Engineer: A lone phenylalanine shares this site with several methionines and a run of strand residues. The target is an OmpA family protein from Cytophagales, possibly just one domain of it.

Target sequence: MLGRATEEPQTVNRRVLLRKVAIGEVSALRHVFFDFGKATLQEASFEELNMMVTMMKQNQTMQVEIGGHTDDVGSDTFNKKLSQQRADAVRAYLTNNGITGRRIKSIGYGEERPIVSNDDESGGREINRRVEFKVIAK

The starting minibinder, 79 residues long: MKITITENELNITAKATKDEQKFLESLIFFPPGMHLSPNELIAAIERNKKRRKIYRKYRRVIRRIMKALLQFFKRSLKQ

How do they meet?

Analyst: The binder's second strand pairs with the target's backbone from Gln10 to Val16, while its second and third helices cover the area around target Phe133 and Met55. Every structure and outcome here is computed, with no affinity measurement behind it. Each mutant is built on and compared with the best design so far, the template.

Engineer: What does S37T do to the binder?

Analyst: It gives a predicted loss, so the template stays. Binder Ser37, in a loop, only grazes target Arg19 and Ser27. Threonine's extra methyl may fit poorly there, but the mutant cannot be placed reliably, so contacts don't explain the result.

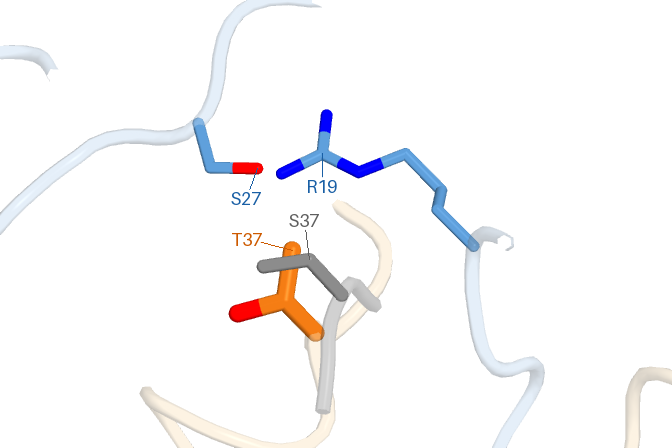
S37T near target Arg19 and Ser27, with the old side chain gray, the new one orange and target residues blue. Dashes in these pictures mark polar contacts in a single prediction; the text goes by what most predictions agree on, which may be fewer bonds.

Engineer: And L10K+E40A+S76Y?

Analyst: That is predicted to destabilize the complex. In the template, binder Leu10 rests on target Val16 and Leu18, binder Glu40 forms salt bridges with target Arg19 and Arg30, and binder Ser76 meets target Lys20 and Val21. The mutant's position is uncertain. Losing the acid or putting a charge against nonpolar residues could each hurt.

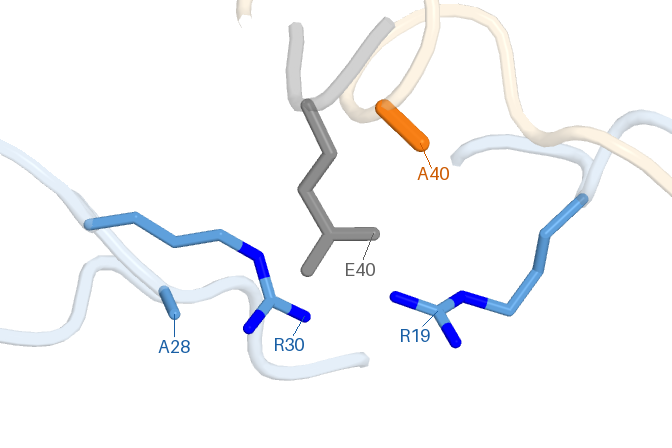
E40A, overlaid on the template's pose, beside target Arg19, Ala28 and Arg30.

Engineer: What about F73L alone?

Analyst: A predicted loss. Phe73, on the binder's third helix, lies against target Val21, Met55 and Met62. No dependable arrangement emerges for the mutant, but leucine probably covers this hydrophobic patch less fully than the ring does.

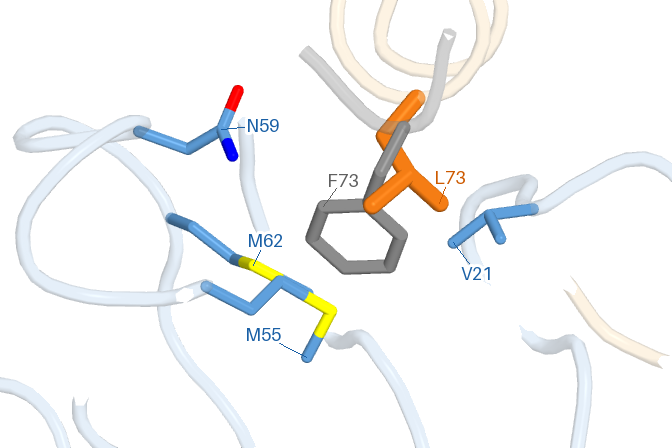
F73L among target Val21, Met55, Asn59 and Met62.

Engineer: How does L10Y+K18M+L77D fare?

Analyst: It is predicted to destabilize the complex, and its placement is unresolved. Binder Leu77 normally nestles among target Val21, Asn59, Met62, Val135 and Lys138, where a short, charged aspartate seems unsuitable. Tyrosine also adds bulk at binder position 10, while binder Lys18 has no lasting contact to lose. Their effects can't be separated.

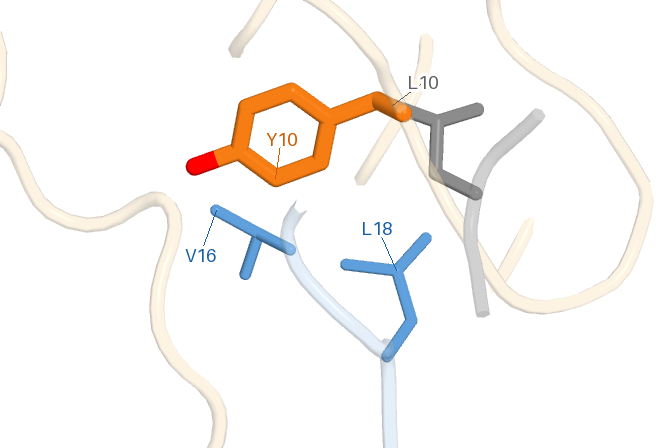
L10Y beside target Val16 and Leu18.

Engineer: What happens with E7D+A14M+N39F?

Analyst: A large predicted gain, and this becomes the template. Asn39, on the binder's second helix, hydrogen-bonds to the backbone of target Ala28 and touches Met55 and Phe133. Phenylalanine gives up that bond, keeps both neighbors, and also reaches target Ser27, Leu29, Met51 and Met52. Filling this mostly hydrophobic pocket is the likeliest explanation, though it isn't isolated. Binder Met14 keeps alanine's backbone bond to target Val12, and binder Asp7 loses a marginal contact with target Lys20.

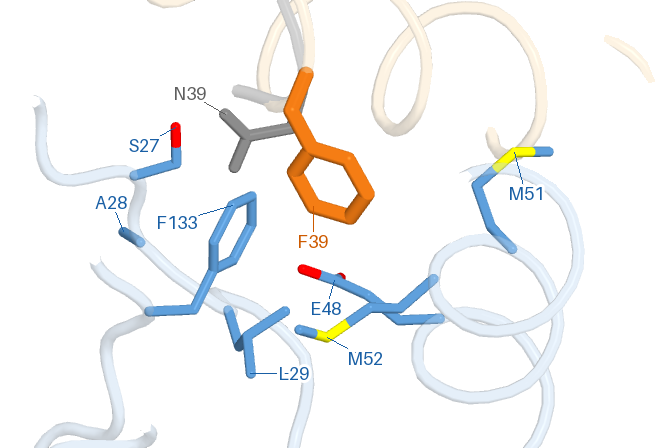
N39F among target residues including Leu29, Met51, Met52 and Phe133.

Engineer: And E9V+N11G+L36V?

Analyst: This is predicted to stabilize the complex, and all three carry forward. Binder Val9 trades glutamate's salt bridge with target Arg15 for packing against it, and still touches target Leu17. Binder Val36 keeps leucine's contact with target Val16 and its backbone bonds to Leu17 and Arg19. Binder position 11 stays peripheral. Valine's preference for extended backbones may help, but the contacts don't settle it.

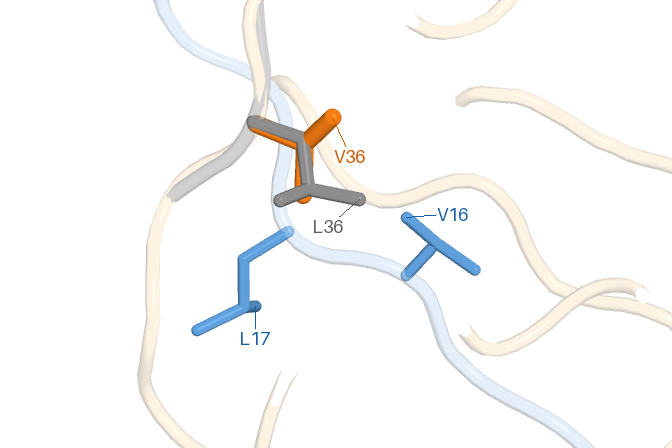
L36V beside target Val16 and Leu17.

Engineer: What comes of V36F+R47F+S76E?

Analyst: A large predicted loss. Binder Phe36 retains the backbone bonds but leaves target Val16, perhaps because the ring is too bulky for that spot. Binder Phe47 still touches target His31 but cannot supply arginine's hydrogen bond. Binder Glu76 keeps serine's contacts with target Val21 and Lys138.

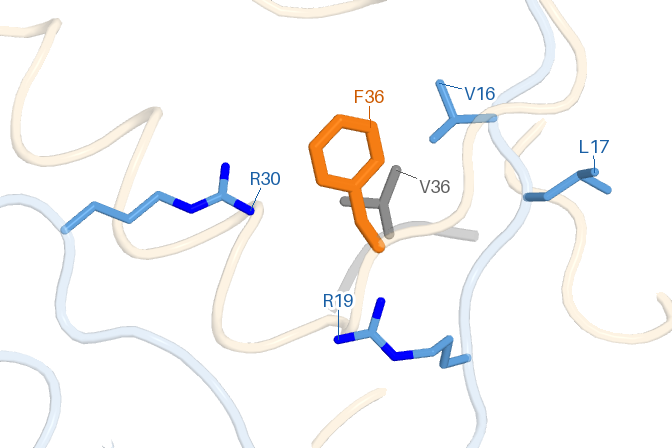
V36F with target Val16, Leu17, Arg19 and Arg30.

Engineer: How about H35K?

Analyst: Essentially no predicted change, so the template stands. His35, in a binder loop, lies against target Leu17 and Arg19. Lysine keeps only Arg19, suggesting that this contact with Leu17 is dispensable.

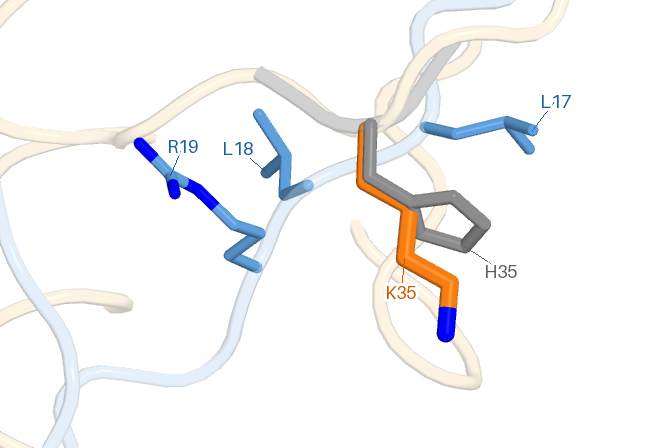
H35K near target Leu17, Leu18 and Arg19.

Engineer: And R59G?

Analyst: The prediction is neutral, and it isn't adopted. Neither residue at binder position 59 steadily touches the target. Glycine often weakens helices, but no cost shows here.

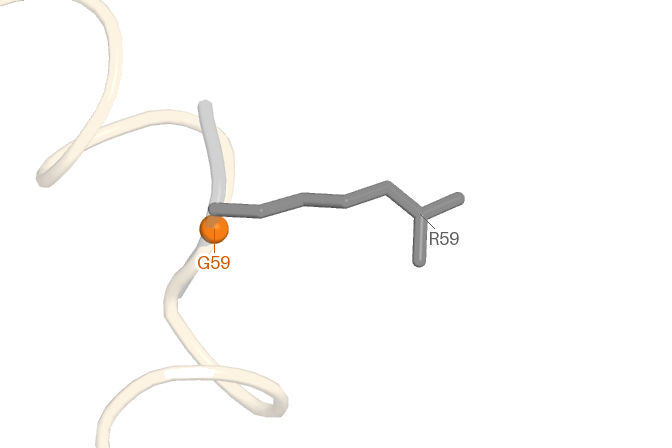
R59G, with no target residue close enough to draw.

Engineer: What does A16S+Q21N+H35S give?

Analyst: About the same predicted stability, so the template is unchanged. Binder Ser16 preserves the backbone bond to target Gln10 while its packing shifts from Val12 to Gln10 and Thr11. The shorter binder Asn21 now only brushes target Val12, and binder Ser35 keeps histidine's neighbors. These side chains appear to have some latitude.

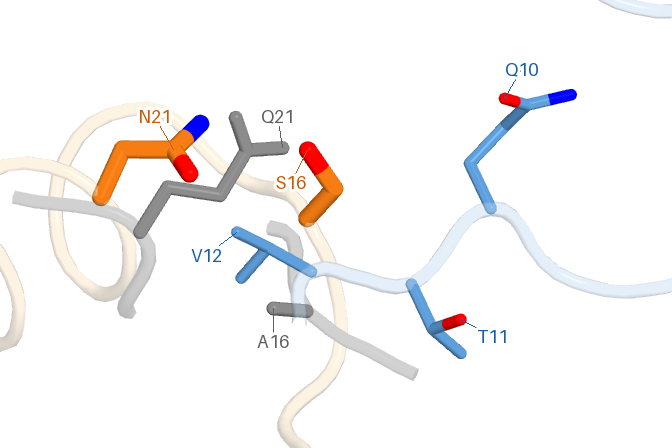
A16S and Q21N beside target Gln10, Thr11 and Val12.

Engineer: What about T17Y+G33F+S37Q?

Analyst: It is predicted to destabilize the complex severely, with no trustworthy placement. All three lie in binder loops. In the template, Ser37 hydrogen-bonds to target Ser27, while binder Thr17 and Gly33 skim target Pro9 and Leu17, respectively. Larger residues may distort the loops. That would fit S37T too, but remains a guess.

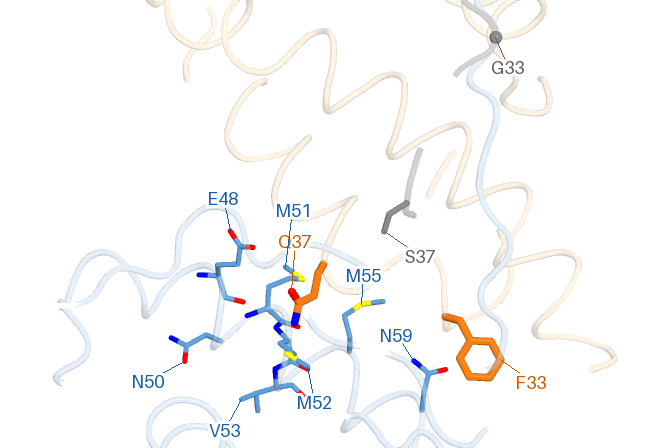
S37Q and G33F, overlaid on the template's pose, with target residues including Met51, Met52 and Met55.

Engineer: And L10W+I42V+L77A?

Analyst: The predicted loss is large. Binder Ala77 keeps target Val21 but no longer reaches Asn59, Met62 or Lys138. Binder Val42 holds target Met51 and loses Met55. Binder Trp10 adds a contact with target Leu18 as binder Ile5 loses its own. Thinner hydrophobic packing is a plausible cause, consistent with the mutant containing L77D, though tryptophan may contribute.

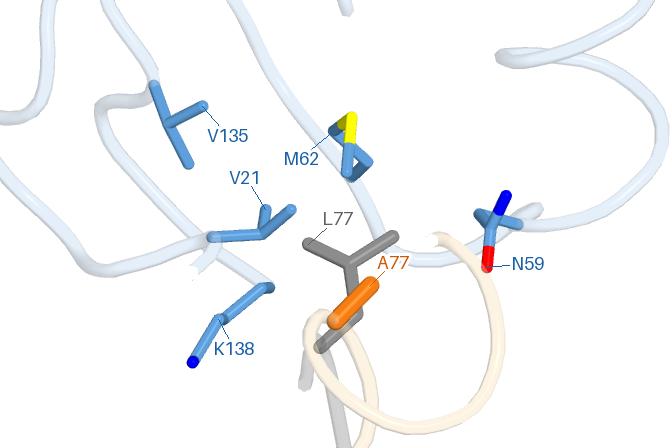
L77A among target Val21, Asn59, Met62, Val135 and Lys138.

Engineer: What does S76E do by itself?

Analyst: It makes no appreciable predicted difference, and serine stays. Binder Glu76 maintains the contacts with target Val21 and Lys138, adding a hydrogen bond to Val21's backbone. This points to V36F, R47F or the combination as the source of the earlier loss.

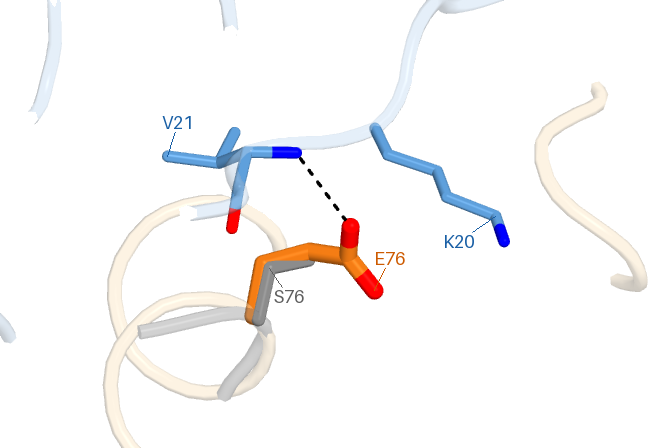
S76E beside target Lys20 and Val21.

Engineer: How does E40K+R47H+L70H come out?

Analyst: As a large predicted loss. Binder Glu40 pairs with target Arg19 and Arg30 and bonds to Ala28's backbone. Lysine holds no steady contact, plausibly because those arginines repel it. Binder His47 also loses target His31, and binder His70 exchanges packing on target Met55 for a hydrogen bond to Gln58. The charge reversal therefore can't take all the blame.

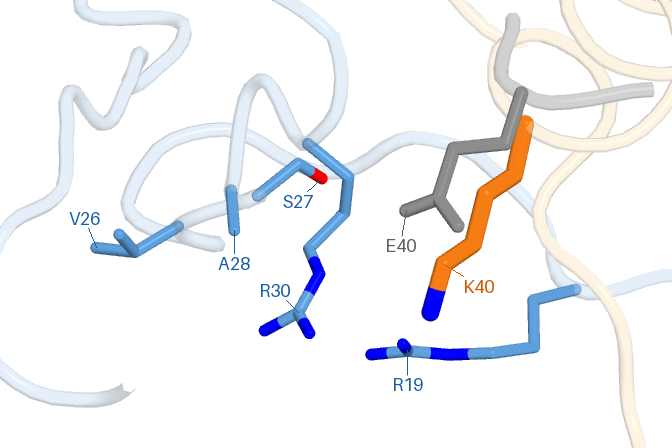
E40K near target Arg19, Ser27, Ala28 and Arg30.

Engineer: And E25D?

Analyst: A predicted gain, making this the template. Both acids, on the binder's first helix, form a salt bridge with target Arg14. Elsewhere, binder Phe30 gains contact with target Val16 and binder His35 a backbone hydrogen bond to target Arg19, while some packing disappears, including binder Ile42 on target Met55. The shorter side chain may seat the helix and following loop more favorably.

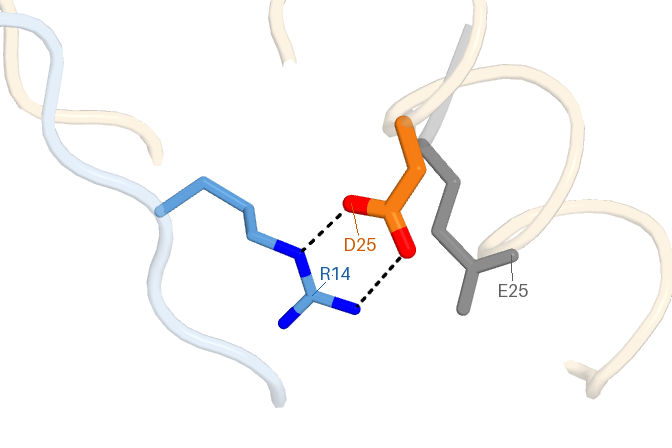
E25D beside target Arg14.

Engineer: What about A16P+F39L+K50R?

Analyst: That is predicted to destabilize the complex strongly. Binder Leu39 retains target Ser27 and Met52 but loses Leu29, Met55 and Phe133. Binder Pro16, which has no amide hydrogen, loses the backbone bond to target Gln10 and touches Val12 instead. Binder Arg50 preserves the salt bridge to target Glu47. An underfilled pocket and a frayed strand could both contribute.

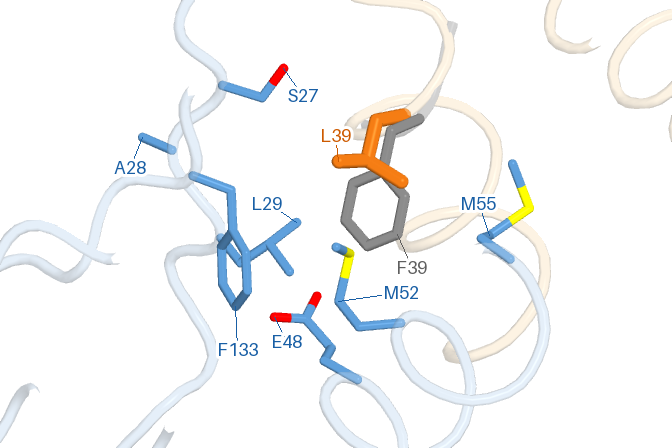
F39L among target residues including Ser27, Leu29, Met52, Met55 and Phe133.

Engineer: Which design is best overall?

Analyst: The one carrying E7D+E9V+N11G+A14M+E25D+L36V+N39F, a large predicted gain over the start, with a confidently modelled interface.

Its sequence: MKITITDNVLGITMKATKDEQKFLDSLIFFPPGMHVSPFELIAAIERNKKRRKIYRKYRRVIRRIMKALLQFFKRSLKQ

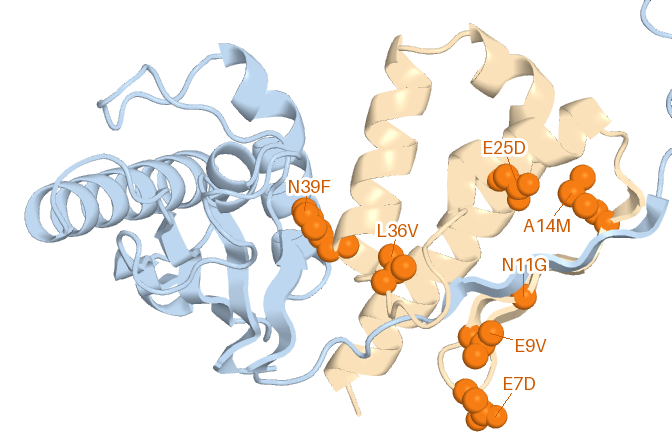
The whole final complex, with the target pale blue, the binder pale orange and side chains that differ from the start as orange spheres.

Engineer: So what does this target want from a binder?

Analyst: The predictions favor intact backbone pairing along the binder's second strand, together with large hydrophobic side chains over the target's methionines. That means binder Phe39 against target Leu29, Met52, Met55 and Phe133, and binder Phe73 and Leu77 against target Val21 and Met62. They also favor acids facing arginines: binder Asp25 at target Arg14, and binder Glu40 at target Arg19 and Arg30. Compact Val36 and Ser37 suit the binder's loop, and its Arg47 offers a hydrogen bond to target His31. Of these preferences, only those at 25, 37 and 73 rest on single substitutions.

Binder positions 35, 59 and 76 tolerate the single substitutions tried. The predictions argue against shrinking 39, 73 or 77, enlarging 37, placing an aromatic ring at 36, removing the negative charge at 40, or putting proline where the strand needs a backbone hydrogen bond.